Researcher: What surface of the target does this binder cover? The target is a WYL domain-containing protein from Acinetobacter, possibly a single domain of it, and the binder is a nanobody.

Target sequence: MNLRIGLVRKKKEIVLSVQHQAAEHFEQRQLFSEQKIMKKNDDGSLIISSRIAHQDQIKSLIRFWIPHVKVISPIELQQSVESDLKSYLEI

Starting nanobody sequence: QVQLQESGGGLVQAGGSLRLSCAASGRTDDLVTIGWFRQAPGKEREFVTAIVPVTGSTNYADSVKGRFTISRDNAKNTAYLQMNSLKPEDTAVYYCAGLPLRNVGSRDRFAYWGQGTQVTVSS

A model of the two together, with the target as the first chain:
Amino acid sequence: MNLRIGLVRKKKEIVLSVQHQAAEHFEQRQLFSEQKIMKKNDDGSLIISSRIAHQDQIKSLIRFWIPHVKVISPIELQQSVESDLKSYLEI
Amino acid sequence: QVQLQESGGGLVQAGGSLRLSCAASGRTDDLVTIGWFRQAPGKEREFVTAIVPVTGSTNYADSVKGRFTISRDNAKNTAYLQMNSLKPEDTAVYYCAGLPLRNVGSRDRFAYWGQGTQVTVSS
Repeated sequence: MNLRIGLVRKKKEIVLSVQHQAAEHFEQRQLFSEQKIMKKNDDGSLIISSRIAHQDQIKSLIRFWIPHVKVISPIELQQSVESDLKSYLEI
Repeated sequence: QVQLQESGGGLVQAGGSLRLSCAASGRTDDLVTIGWFRQAPGKEREFVTAIVPVTGSTNYADSVKGRFTISRDNAKNTAYLQMNSLKPEDTAVYYCAGLPLRNVGSRDRFAYWGQGTQVTVSS
């Protein structure tokens, strides 16, 4: 058992764009913690929200869905993902 | 096309309050984020705050947290910036900006800009 069970991290809302190529997966399953589909756009893309306490876990999920999932909010999370990609590509 | 129009700027004494409005018109359902930026004389334009209209999620620059509040009225396609406890360093032209869905993840994320409204805070 994790001895830190009594330590509660404040969850933060993130907002994601899901392009049409991946949208069905998100409509069929909850892939992100506390996922809600907030809007389906005319181009078949989704705006979804998720609430998560651990940013490193969310980045792992975002990377799995590259290039079809991007962060609308918070801006810093998207910048962090983009920085990791630039480092990977050595640009 | 989206048009953004700011209003509510003016002259106010330090410690005072102002409420800015940003009315959006045109194809406003393309906007995923509405934000406020400001530019003081001789300085670069800086981010102040933003809201995602669909979710109500907000983000604030550290310099304005606790003093400024962004909100929206989706029926009117309008975002509001309530500015309290104003300081002389808040003096700037305030710009409303809109982020379209197609620009999510772009370095130049905000594609639509209002003409700006002057806020002047006197001591």

Modeller: It covers a face built mostly from strands, where the target's hydrophobic V15, M38, I47 and I72 lie alongside its polar E13, K39 and N41. Residues are numbered sequentially along each chain, without an antibody numbering scheme. Every structure and outcome here comes from computation, and none reflects a measured affinity.

Researcher: The first mutant carries R109F, in CDR3. How does it compare with the starting design?

Modeller: Predicted binding is improved, so this mutant becomes the running best. The arginine hydrogen-bonds to the backbone of target I72, whereas the phenylalanine rests against Q78 in a target helix. Two other hydrogen bonds disappear, from binder D29 to target K39 and from binder S57 to target E13. The ring's nonpolar packing seems to outweigh those polar contacts.

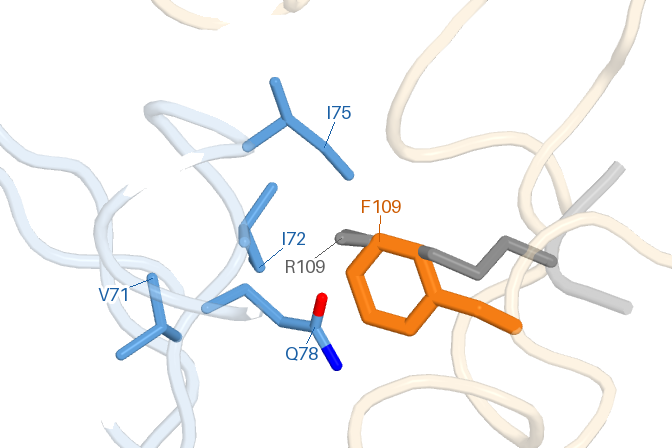
R109F is shown with target V71, I72, I75 and Q78, with the old side chain gray, the new one orange and the target's residues blue. Throughout, dashed lines are the polar contacts of just the one model drawn; the text counts only contacts that most of the models share.

Researcher: With F109 carried forward, what does L101T do in CDR3?

Modeller: It is predicted to diminish binding sharply. Both side chains lie against target N41. Elsewhere, binder L99 gains contact with target I72 as binder V104 loses it, and binder S57 regains its hydrogen bond to target E13. These exchanges don't readily explain so large a drop, though the shorter, more polar threonine may fill the site less well.

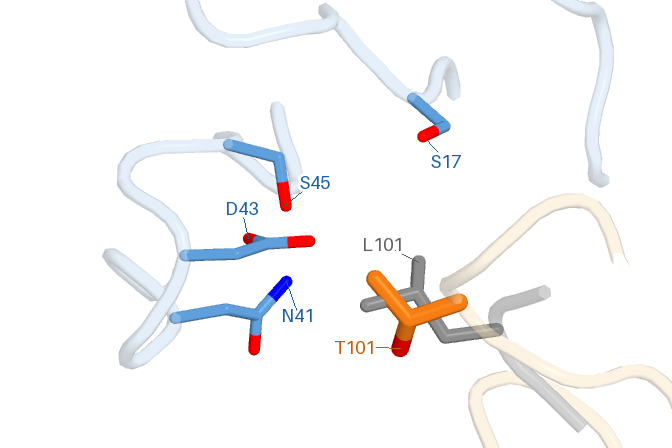
L101T is shown with target S17, N41, D43 and S45.

Researcher: What about V32Y, in CDR1?

Modeller: Predicted binding is greatly reduced. The valine nestles against target I47 and I72, a natural match of branched hydrophobic side chains. The tyrosine mutant cannot be placed reliably on the target, so its contacts are unknown. A plausible reading is that the ring is too large for this spot.

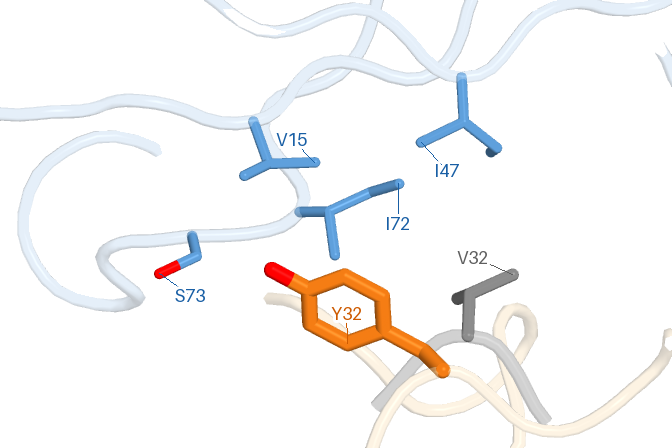
V32Y is shown with target V15, I47, I72 and S73.

Researcher: Back in CDR3, how does L101E fare?

Modeller: This substitution is predicted to diminish binding severely. Leucine leans on target N41, but with glutamate no dependable arrangement of the complex emerges. A negative charge near target D43 could be unfavorable. Taken with the threonine result, it suggests that this position prefers a nonpolar side chain.

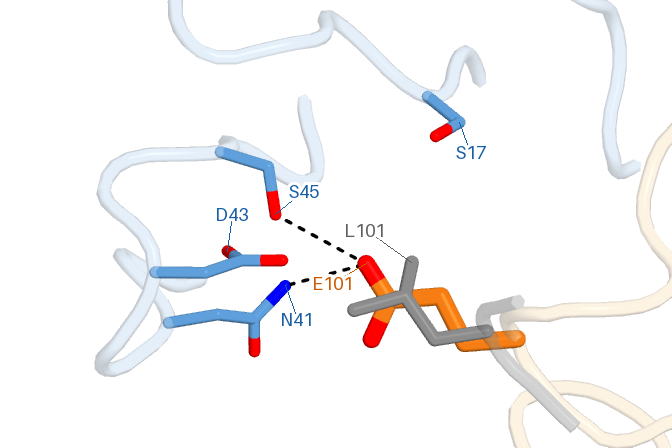
L101E is shown with target S17, N41, D43 and S45.

Researcher: And G105Q, further along that loop?

Modeller: Predicted binding is reduced by a wide margin. The glycine only grazes target K70, while the glutamine lies against target Q19, so a new contact does not guarantee a gain. Glycine permits backbone shapes that other residues resist, and the loop may need one of them.

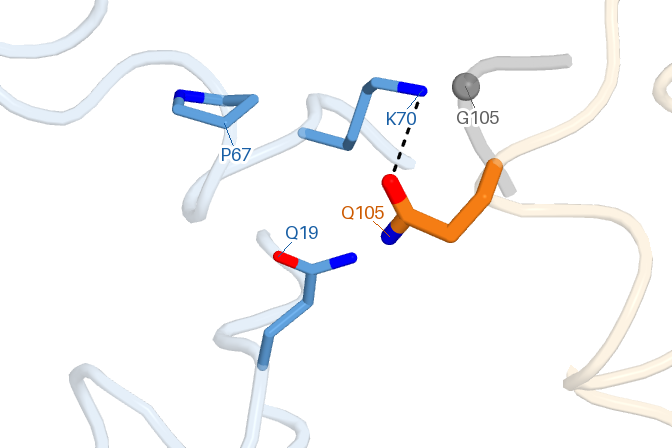
G105Q is shown with target Q19, P67 and K70, with the old binder laid onto the new pose.

Researcher: What happens with F110T, also in CDR3?

Modeller: Predicted binding is strongly reduced. The phenylalanine merely brushes target I75, yet the threonine mutant has no trustworthy binding arrangement. So light a contact doesn't explain the loss. The residue may instead help shape CDR3.

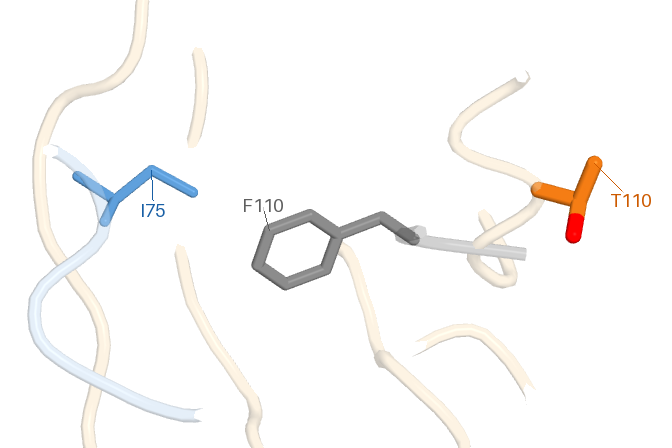
F110T is shown with target I75, with the mutant laid onto the earlier design's pose.

Researcher: How does N59R, in CDR2, turn out?

Modeller: It is predicted to diminish binding greatly. The asparagine hydrogen-bonds to target S73 and sits against target P74. Arginine forms a salt bridge with target E76 instead, but packing is lost between binder V32 and target I47, binder F47 and target I75, and binder F109 and target Q78. Accommodating the long side chain probably shifts the nanobody, at a cost the salt bridge cannot repay.

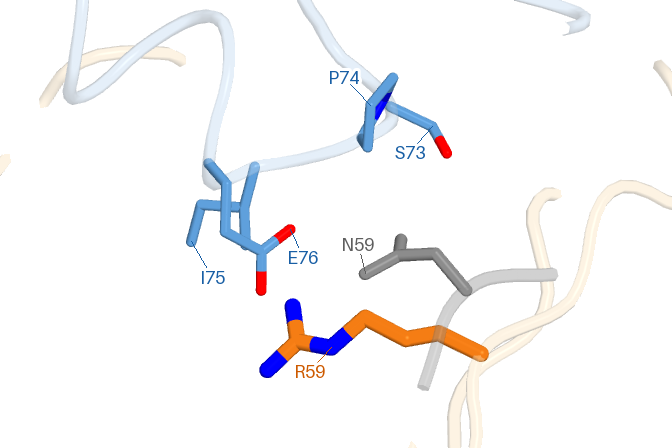
N59R is shown with target S73, P74, I75 and E76.

Researcher: F109Y adds a hydroxyl to the ring introduced in CDR3. What is the result?

Modeller: Predicted binding is reduced, and F109 stays in the running best. Phenylalanine rests on target Q78, whereas tyrosine contacts target I75 and hydrogen-bonds to the backbone of target V71. Satisfying the hydroxyl may draw the ring away from a better position. As with the original arginine, a hydrogen bond here comes with a poorer prediction than the plain ring gives.

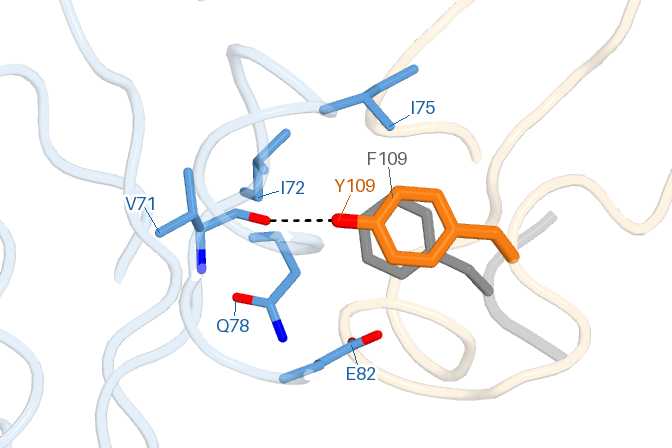
F109Y is shown with target V71, I72, I75, Q78 and E82.

Researcher: What does V104D do in CDR3?

Modeller: Predicted binding is essentially unchanged, and the running best keeps its valine. That valine touches target K70 and I72, while the aspartate has no lasting contact with the target. Binder V32 also loses target I47. In return, binder L99 settles against target I72, binder T33 hydrogen-bonds to that residue's backbone, and binder S57 hydrogen-bonds to target E13. These gains may offset the losses.

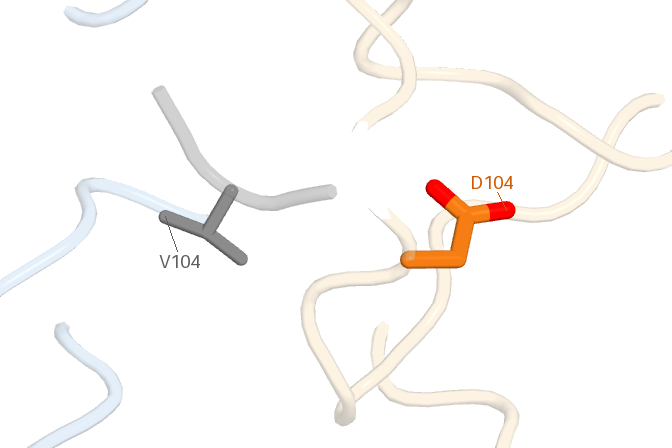
V104D is shown with the old binder laid onto the new pose and no target residue close enough to be drawn.

Researcher: And V52P, in CDR2?

Modeller: Predicted binding is sharply reduced. The valine makes a hydrophobic contact with target V15, and the proline mutant's placement is too uncertain to interpret. Proline restricts the backbone and removes an amide hydrogen, so it may distort the stretch that presents CDR2 to the target.

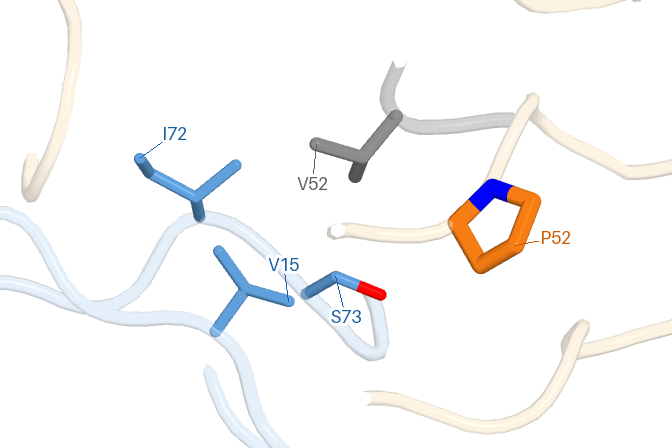
V52P is shown with target V15, I72 and S73, with the mutant laid onto the earlier design's pose.

Researcher: How does the CDR3 substitution V104Y compare with the running best?

Modeller: It is predicted to diminish binding heavily. Valine fits against target K70 and I72, but tyrosine leaves the complex without a reliable geometry. Since aspartate gives up the valine's contacts at little cost, crowding by the large ring is a likelier cause than their loss.

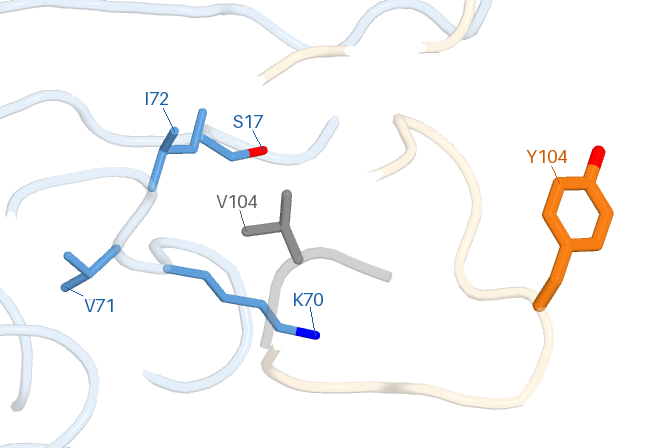
V104Y is shown with target S17, K70, V71 and I72, with the mutant laid onto the earlier design's pose.

Researcher: What about N59D, in CDR2?

Modeller: It is predicted to boost binding, and it joins R109F in the running best. Aspartate keeps the asparagine's contact with target P74, but trades the hydrogen bond to target S73 for one to the backbone of target I75. That residue begins a helix, where exposed backbone amide groups often welcome a negative charge. Aspartate may benefit by supplying one without adding bulk.

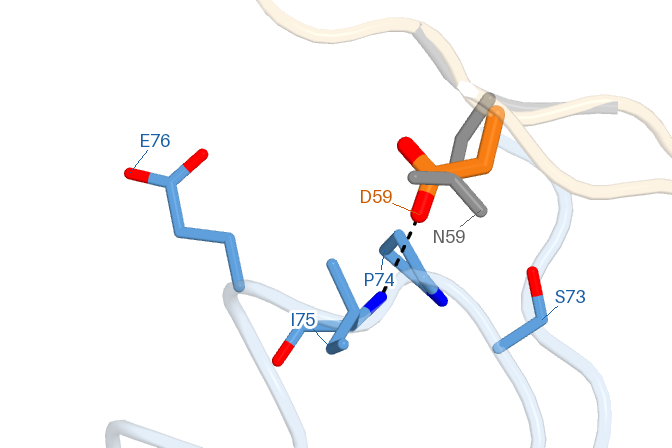
N59D is shown with target S73, P74, I75 and E76.

Researcher: On that double mutant, what does T33S do in CDR1?

Modeller: Predicted binding is improved, so the running best now carries T33S, N59D and R109F. Threonine and serine both make only glancing contact with target I72, and the contacts don't account for the gain. Removing a methyl group might ease local packing, but that is conjecture.

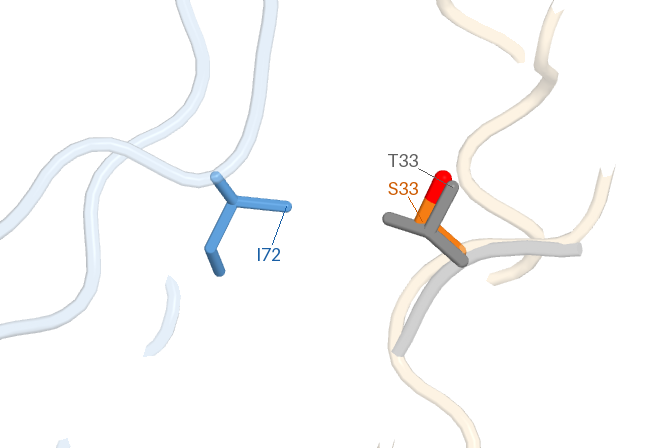
T33S is shown with target I72.

Researcher: How does L101F, in CDR3, fare on this background?

Modeller: Predicted binding is reduced. Leucine sits against target N41, while phenylalanine only skims target S17, N41, D43 and S45. Binder F110 gains packing with target I75, but binder V32 loses it with target I47. The drop is milder than threonine or glutamate produces on the earlier background, suggesting that nonpolar character helps and that leucine's shape matters too.

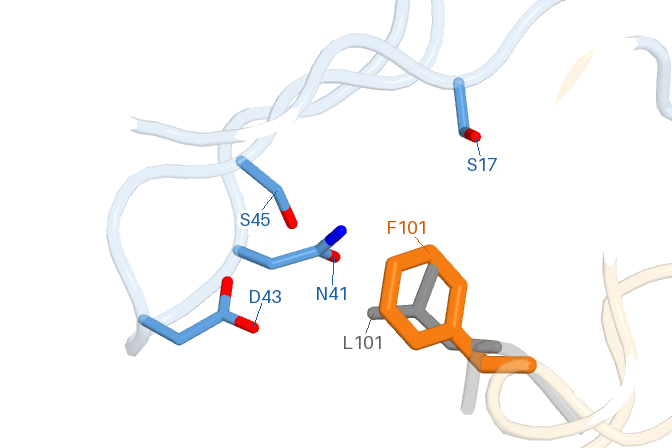
L101F is shown with target S17, N41, D43 and S45.

Researcher: And the neighboring substitution, R102K?

Modeller: It leaves predicted binding about the same and is not carried forward. Neither arginine nor lysine engages the target consistently, and both are positively charged, so the interface probably experiences little difference.

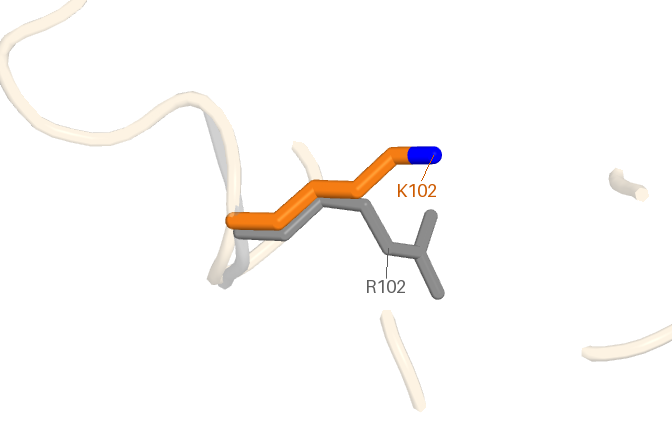
R102K is shown with no target residue close enough to be drawn.

Researcher: What follows from D59Y, in CDR2?

Modeller: Predicted binding is greatly reduced. Tyrosine still touches target P74, adds contact with target S73 and hydrogen-bonds to the backbone of target E13. Binder S57 also switches from packing against that glutamate to hydrogen-bonding with it. However, the aspartate's bond to the backbone of target I75 is gone. Together with arginine, this suggests that a short hydrogen-bond acceptor suits the site better than a large side chain reaching for other partners.

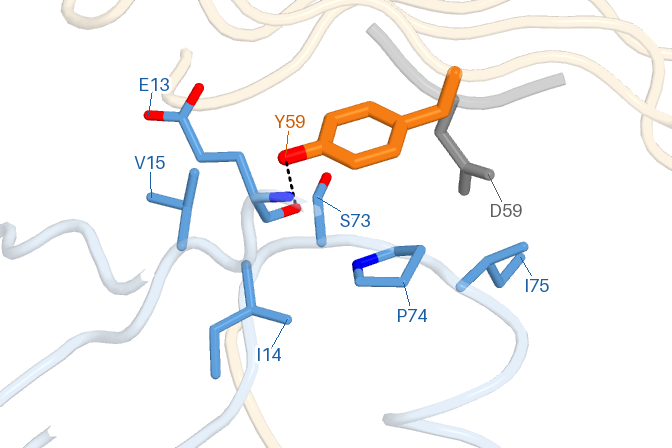
D59Y is shown with target E13, I14, V15, S73, P74 and I75.

Researcher: What is the effect of F110G, in CDR3?

Modeller: It is predicted to diminish binding. The phenylalanine's faint contact with target I75 disappears, and neighboring binder F109 loses its packing against target I72 and Q78. This supports the idea that F110 holds the loop in position. The contacts don't explain why threonine costs more than glycine, and those two mutants have different backgrounds.

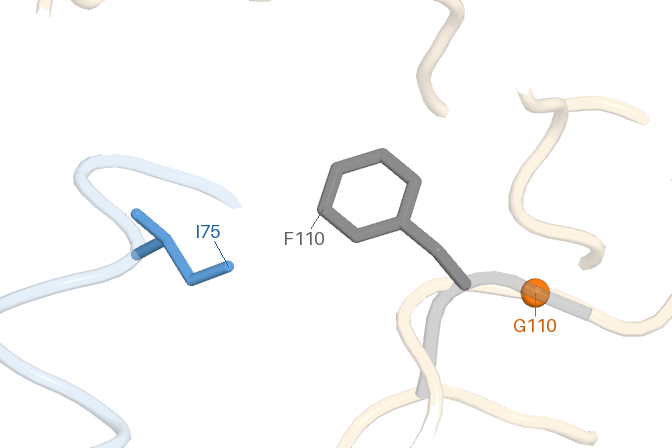
F110G is shown with target I75.

Researcher: Which design comes out best overall?

Modeller: The one combining T33S, N59D and R109F. Its predicted binding is greatly improved over the start, and its interface is modelled with confidence.

Final nanobody sequence: QVQLQESGGGLVQAGGSLRLSCAASGRTDDLVSIGWFRQAPGKEREFVTAIVPVTGSTDYADSVKGRFTISRDNAKNTAYLQMNSLKPEDTAVYYCAGLPLRNVGSRDFFAYWGQGTQVTVSS

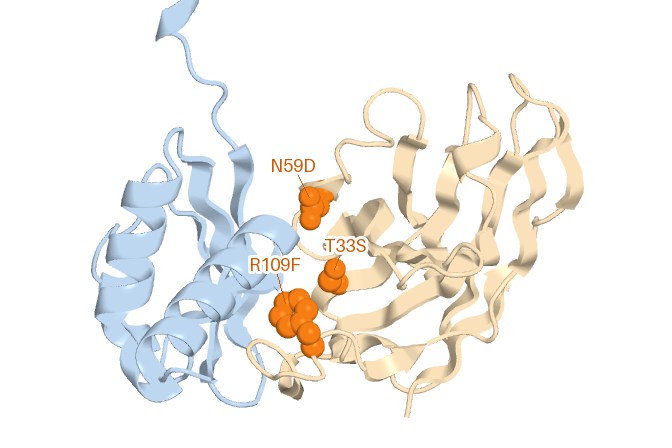
The whole final complex is shown with the target pale blue, the binder pale orange and the side chains that differ from the start as orange spheres.

Researcher: What does this target want from a binder?

Modeller: The predictions favor compact hydrophobic side chains over its strands: binder V32 against target I47 and I72, binder V52 against target V15, and binder L101 against target N41. Binder V54 and T55 cover target M38, binder S57 meets target E13, and the binder's framework F47 meets target I75, although no substitution tests those four.

Near the target helix, they favor a short acceptor, binder D59, for the backbone of target I75, and a plain aromatic ring, binder F109, against target I72 and Q78. Elsewhere in the binder they prefer S33, G105 and F110, despite little direct contact, and tolerate lysine at 102 or aspartate at 104.

They disfavor tyrosine at binder positions 32, 59, 104 and 109, arginine at 59, proline at 52, and polar or aromatic replacements for L101. On this surface, a new hydrogen bond or salt bridge is not enough to improve predicted binding, and the side chain that makes it apparently has to fit as well.